Student: The target is the KH-like domain of the GTPase Der from Ureaplasma urealyticum serovar 10: RKVATSLLNDVVIKANAFQEPPPFKGGRISISYVVQVQSQIPTFVLKCNNPKFLHFSYARYIENEIRKAFGFDSVPITLYWQDKN

The starting binder is a nanobody: QVQLVESGGGSVQAGGSLRLSCAASGYSLSNFNIGWFRQAPGKEREGVAALLTSKGKTYYADSVKGRFTVSLDNAKNTVYLQMNSLKPEDTALYYCAAKDKDLGLRVTPKRMEYWGQGTQVTVSA

Structure prediction before any mutation:
Amino acid sequence: RKVATSLLNDVVIKANAFQEPPPFKGGRISISYVVQVQSQIPTFVLKCNNPKFLHFSYARYIENEIRKAFGFDSVPITLYWQDKN
Amino acid sequence: QVQLVESGGGSVQAGGSLRLSCAASGYSLSNFNIGWFRQAPGKEREGVAALLTSKGKTYYADSVKGRFTVSLDNAKNTVYLQMNSLKPEDTALYYCAAKDKDLGLRVTPKRMEYWGQGTQVTVSA
């Protein structure tokens, strides 16, 4: 199932705006934007400052916000985190 | 330096409405990302609404979405929080806060540069 890119980004920007990620490996993750890629299961690529800063608890938070917004509560989804550069 | 003064708090019965104001002096709020926060007794301060001027968009915590609306009046340099369909769970001290829009999109307590003193909202059953 494909979701509108503008709605996807609104969900992720809101989630990032209201929840502080923990510091991890010398930095804090910062999300620039998200895109959905073609795949058999819903798959999202989160462009960020540096994926090494991603603490697992924050990754889980972002995933849960996407699941809630688009009704993915009982289906598998995949998130990839990539340097925006 | 920005100085922020909240007003408009008070007591209201559940289902009622209040409009909070946050008047700014010093710099134009149009250059800031702005947040409304609340703190209930025994709880941590939480964000309830954001006006991200850098994006031209507003965002709301799930607990208030559809009931609260944030707006900015540039001529009065004042941001408002319209609170409708109030519930006892909305009882809290409400704060506005601002940060330069170039310092990022996060509207969490640790990221804000300037804070108002707060205005109390009490919602009785």

Where do they meet?

Tutor: The target offers a helical stretch bearing D10, I13, K14, N16, A17 and F18, loop residues including Q19, E20, P21, R28 and I29, and further helical residues Y58, E65 and K68. The nanobody, numbered sequentially, meets them with CDR2, CDR3 and some framework. All structures and binding effects here are computed rather than measured.

Student: Are the binder replacements L105W and R106Y expected to increase affinity?

Tutor: No; a decrease is expected. In CDR3, L105 only grazes the target, while R106 hydrogen-bonds to target N16 and the backbones of N16 and I29. Tyrosine probably cannot reproduce that network, but this design has no reliable pose, and either replacement could be responsible.

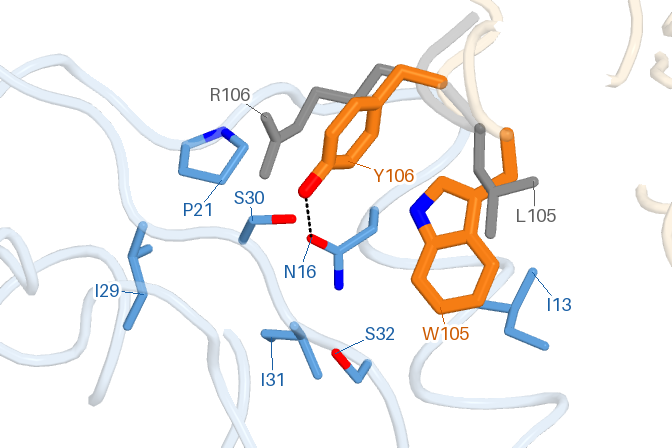
Binder R106Y and L105W near target I13, N16, P21 and I29, with old side chains gray, new ones orange and target residues blue. Dashes in these pictures mark polar contacts in a single prediction; the description keeps to bonds found in a majority of the models.

Student: Would Y59M with R106N bind any differently from the current lead, still the starting design?

Tutor: Yes, more weakly, by prediction. Y59 in CDR2 hydrogen-bonds to target D10 and lies against I13, K14 and F18. Methionine lacks its ring and hydroxyl, and asparagine lacks arginine's reach, so both loops may lose their grip. The new arrangement is uncertain.

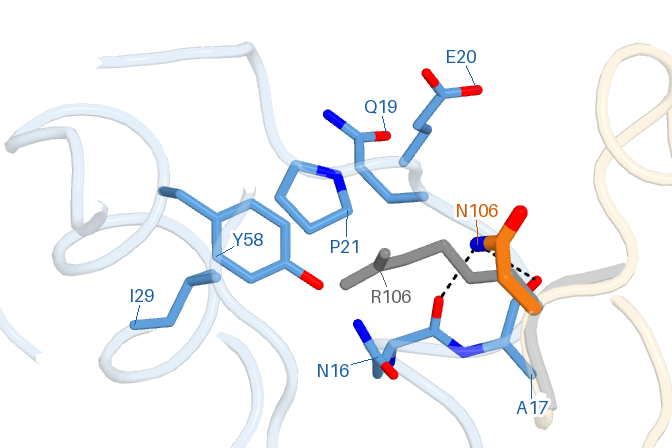
Binder R106N beside target N16, E20, P21 and I29.

Student: Is predicted binding stronger or weaker with L52V and Y59M?

Tutor: Much weaker. L52 in CDR2 only brushes target I13. Shortening it may compound the loss of the tyrosine, though no dependable pose emerges to show this.

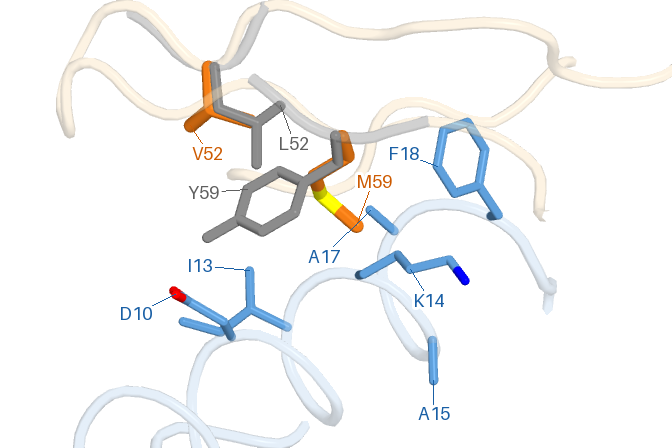
Binder Y59M and L52V laid onto the earlier pose, near target D10, I13, K14 and F18.

Student: Which direction does affinity move with L105G, V107T and T108S?

Tutor: Downward, in the prediction. In CDR3, V107 makes a backbone-to-backbone hydrogen bond with target A17, while T108 rests against target F18, Q19 and E20 and hydrogen-bonds to E20. The new contacts are unclear, but serine gives up a methyl group and glycine may loosen the loop.

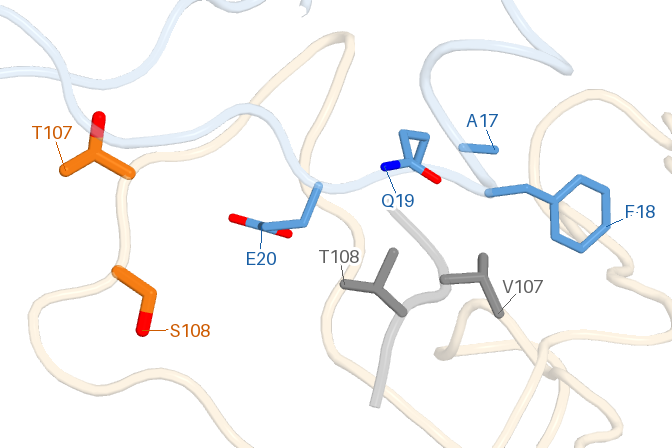
Binder T108S and V107T laid onto the earlier pose, beside target A17, F18, Q19 and E20.

Student: Are L105I and R106L expected to raise affinity?

Tutor: No; a drop is expected. Leucine could mimic some of the packing of binder R106 against target N16, E20 and P21, but its side chain cannot hydrogen-bond. That is a plausible cause, although the design cannot be placed with confidence.

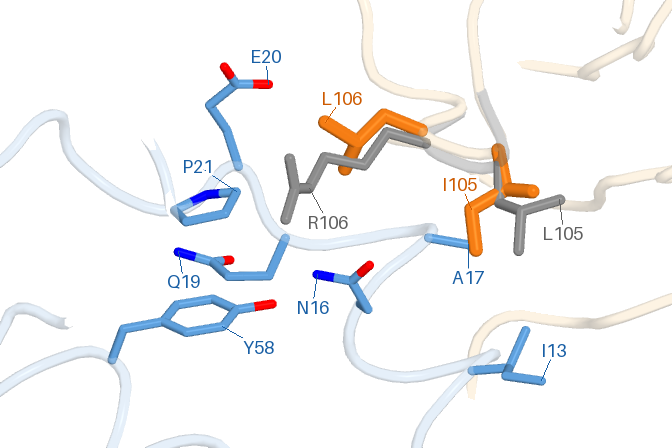
Binder R106L and L105I near target I13, N16, E20 and P21.

Student: Would L103R with K110L change binding?

Tutor: Yes, it is predicted to bind far more strongly, and this design becomes the current lead. K110 in CDR3 lies against target E20 but near the positive target R28. Leucine keeps the packing without the charge, probably relieving repulsion. Binder position 103 makes no lasting contact before or after, though its contribution cannot be separated.

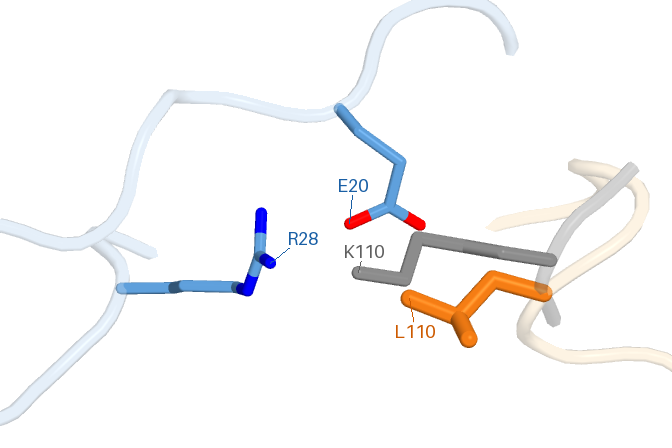
Binder K110L beside target E20 and R28.

Student: Pick the word for L105F, R106P and R111T on that lead: stronger or weaker?

Tutor: Weaker, by a large predicted margin. In the current lead, R106 also hydrogen-bonds to target Y58, and R111 in CDR3 forms a salt bridge with target E20. Both arginines go, and proline may distort the loop. No trustworthy pose remains.

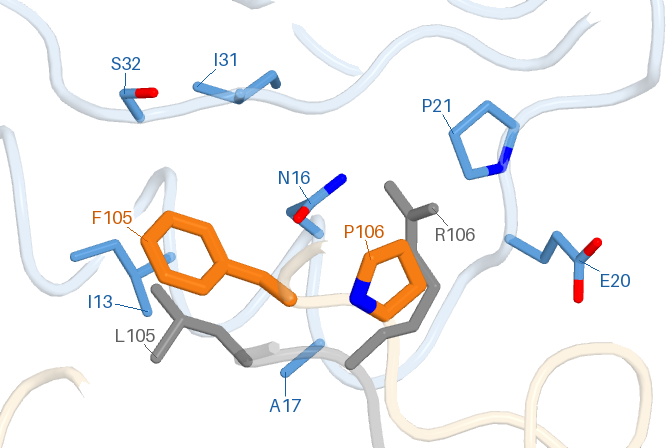
Binder R106P and L105F near target I13, N16, A17 and E20.

Student: Which way does affinity go with Y59W and R106K?

Tutor: Sharply downward, as modelled. Both look conservative, yet tryptophan lacks the hydroxyl suited to target D10, and lysine lacks the broad guanidinium group that can span target N16, I29 and Y58. With the pose unresolved, either could be the cause.

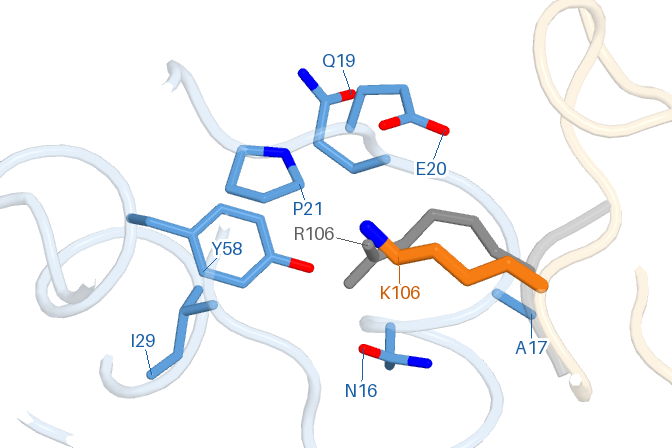
Binder R106K laid onto the earlier pose, among target N16, E20, I29 and Y58.

Student: Should we expect higher affinity from A50I and L110N?

Tutor: No; a large decrease is expected. Isoleucine at CDR2 position 50 touches target F18 as alanine does, but binder Y59 loses its contact with F18, suggesting crowding. Binder N110 hardly reaches target E20, and binder R106 loses its hold on target A17 and the N16 backbone. A new backbone hydrogen bond from binder Y60 to target K14 evidently does not compensate.

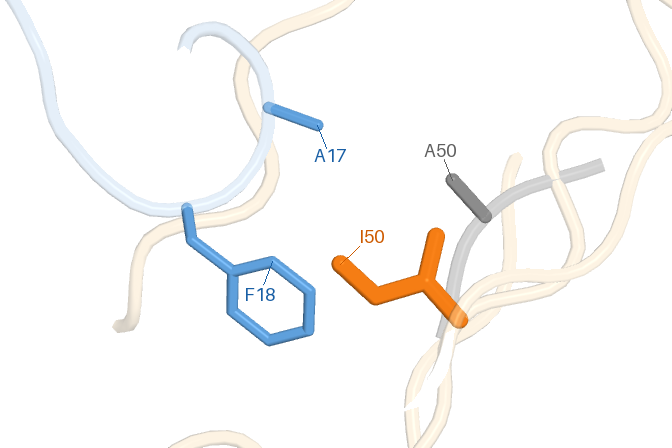
Binder A50I beside target A17 and F18.

Student: Would Y59G, L105V and T108S bind differently from the current lead?

Tutor: Yes, far more weakly, the prediction says. Glycine removes the whole side chain covering target D10, I13, K14 and F18, and serine trims another neighbour of F18. Lost packing is a likely explanation, though the resulting geometry is uncertain.

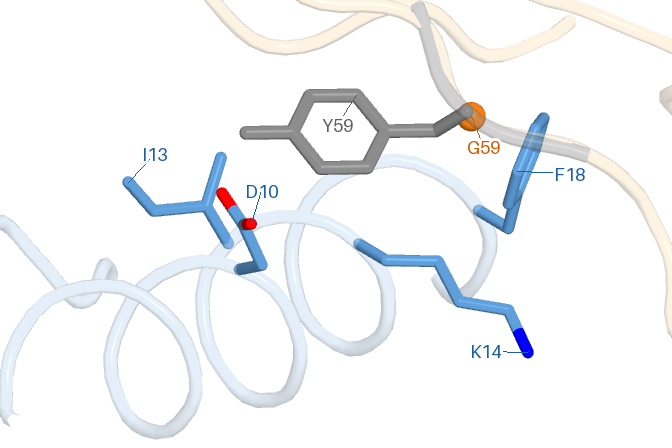
Binder Y59G laid onto the earlier pose, facing target D10, I13, K14 and F18.

Student: Stronger or weaker with L52E and L105K?

Tutor: Much weaker, as computed. Both binder leucines skim target I13, and L105 also skims target N16 and A17. Charges may be unwelcome beside this largely nonpolar patch, but such light contacts and an unsettled pose explain little.

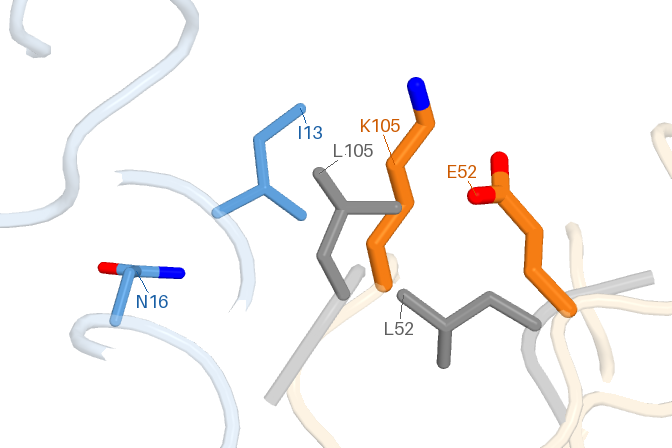
Binder L105K and L52E laid onto the earlier pose, near target I13 and N16.

Student: Where does affinity move with L105I and R111G?

Tutor: Downward, by prediction. Isoleucine keeps leucine's faint contacts, whereas glycine loses the packing and salt bridge with target E20. Binder R106 also loses its bond to target Y58, while binder Y60 gains one to target K14. R111 seems worth keeping despite its nearness to target R28.

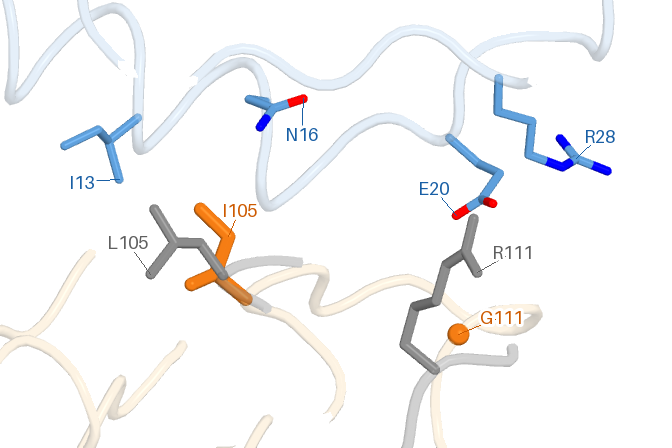
Binder L105I and R111G with target I13, N16, E20 and R28.

Student: Are K55V and K57N expected to increase affinity?

Tutor: No; a steep fall is expected. In CDR2, K55 scarcely meets target I13, but K57 forms a salt bridge with target D10. Neutral asparagine cannot keep that pairing, which may be the main cost, although there is no firm pose to check.

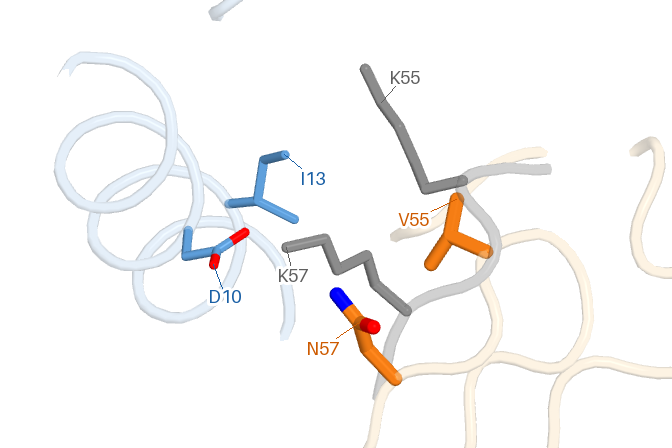
Binder K57N and K55V near target D10 and I13.

Student: Would K55L with G104S make any difference?

Tutor: Yes, stronger binding is predicted, and both join the current lead. Binder L55 now packs against target I13, a sensible hydrophobic match. CDR3 position 104 has no steady target contact either way. Binder Y60 gains its backbone bond to target K14, while binder R106 slips off target A17. The leucine is the likelier contributor, but is not tested alone.

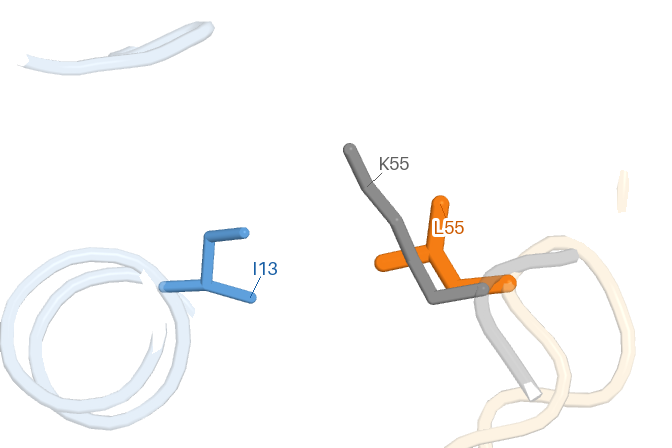
Binder K55L beside target I13.

Student: Which word fits A50E with V107I: stronger or weaker?

Tutor: Weaker, and greatly so in the prediction. Glutamate would put bulk and charge where binder A50 meets the ring of target F18. Isoleucine could in principle keep the backbone bond to target A17, so glutamate is more suspect, though the binder's placement is unreliable.

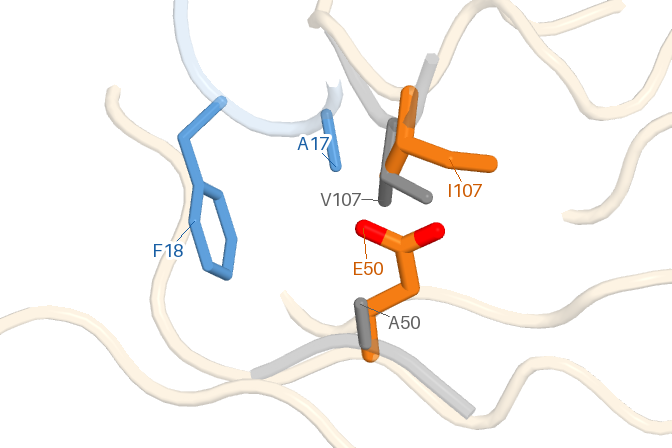
Binder A50E and V107I laid onto the earlier pose, beside target A17 and F18.

Student: Which direction does affinity take with A50P, V107A and T108R?

Tutor: Far downward, as modelled. The binder adopts a different pose, with its P50 against target A17 and F18. Its positions 107 and 108 disengage, losing the hydrogen bonds to target A17 and E20. Arginine may be too large for threonine's place, or proline may reshape CDR2.

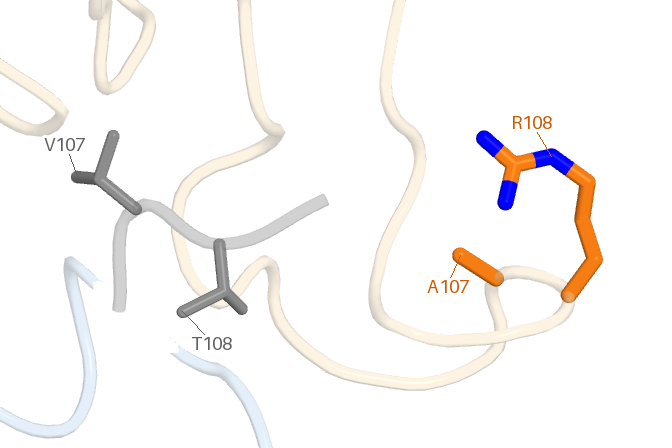
Binder T108R and V107A, with the old binder laid onto the new pose and no target residue close enough to draw.

Student: Is an increase in affinity expected from R106I and T108H?

Tutor: No; a large decrease is expected. Isoleucine cannot supply arginine's hydrogen bonds to target N16, I29 and Y58, and histidine may fit poorly against target F18, Q19 and E20. This is inference, since no convincing pose appears.

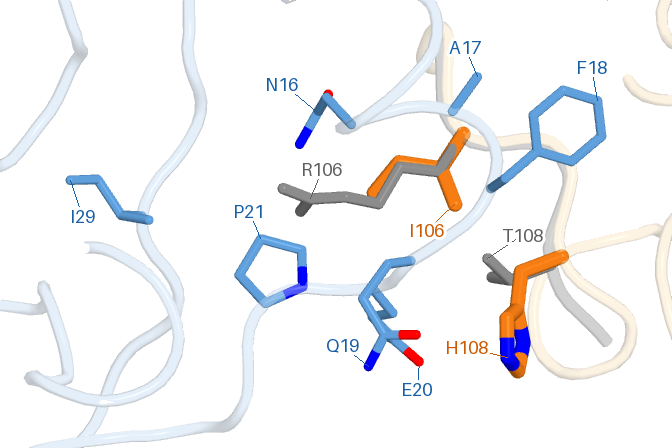
Binder R106I and T108H near target N16, F18, E20 and I29.

Student: Would K99Q, D102T and P109V leave binding any different?

Tutor: Yes, it is predicted to be stronger, and all three are kept. None of these CDR3 positions steadily touches the target, before or after. However, binder R106 regains target A17 and adds a salt bridge with target E20, and binder L110 now rests against target R28. The loop may settle differently, with no single replacement identifiable as the cause.

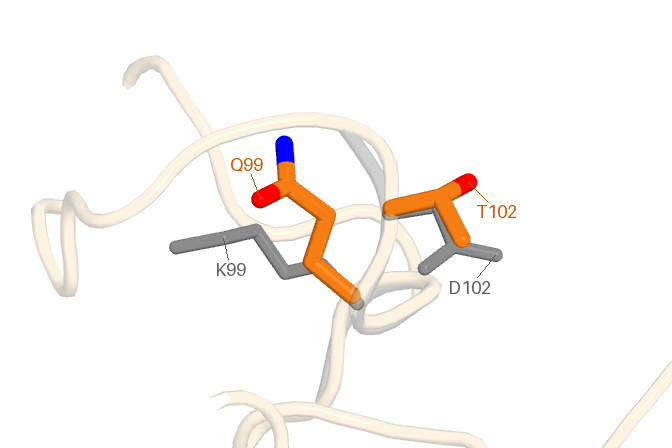
Binder K99Q and D102T, with no target residue close enough to draw.

Student: Which design is best overall?

Tutor: That last one, predicted to bind far more strongly than the start. It carries K55L, K99Q, D102T, L103R, G104S, P109V and K110L: QVQLVESGGGSVQAGGSLRLSCAASGYSLSNFNIGWFRQAPGKEREGVAALLTSLGKTYYADSVKGRFTVSLDNAKNTVYLQMNSLKPEDTALYYCAAQDKTRSLRVTVLRMEYWGQGTQVTVSA

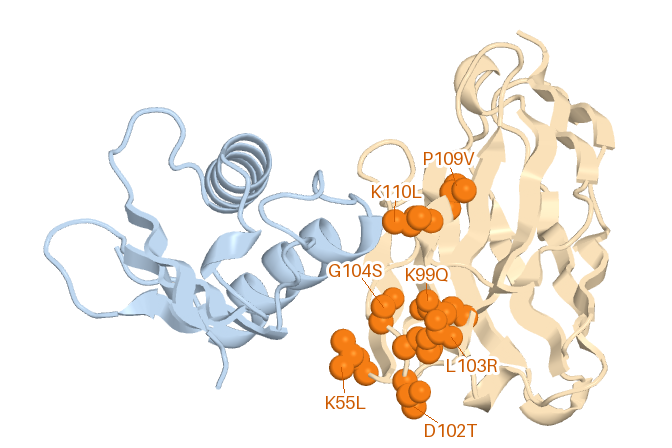
The final complex, with the target pale blue, the binder pale orange and side chains that differ from the start as orange spheres.

Student: So what does this target want from a binder?

Tutor: The replacements come in groups, so individual preferences are inferred. Along the target helix, the predictions favor small A50 against target F18, hydrophobic L55 against target I13, positive K57 paired with target D10, and Y59 providing both ring packing and a hydrogen bond. Framework D62 forms salt bridges with target K14 and K68, but is never varied.

In CDR3, they favor R106 for its hydrogen-bond network, the V107 backbone paired with target A17, and compact, polar T108 and positive R111 engaging target E20. At binder position 110, beside target R28, they prefer nonpolar leucine to lysine. Loop positions outside the contact surface may help indirectly.

They disfavor bulk or charge at binder position 50, new charges beside target I13, and giving up the binder's K57, Y59, R106, T108 or R111, even for similar-looking side chains.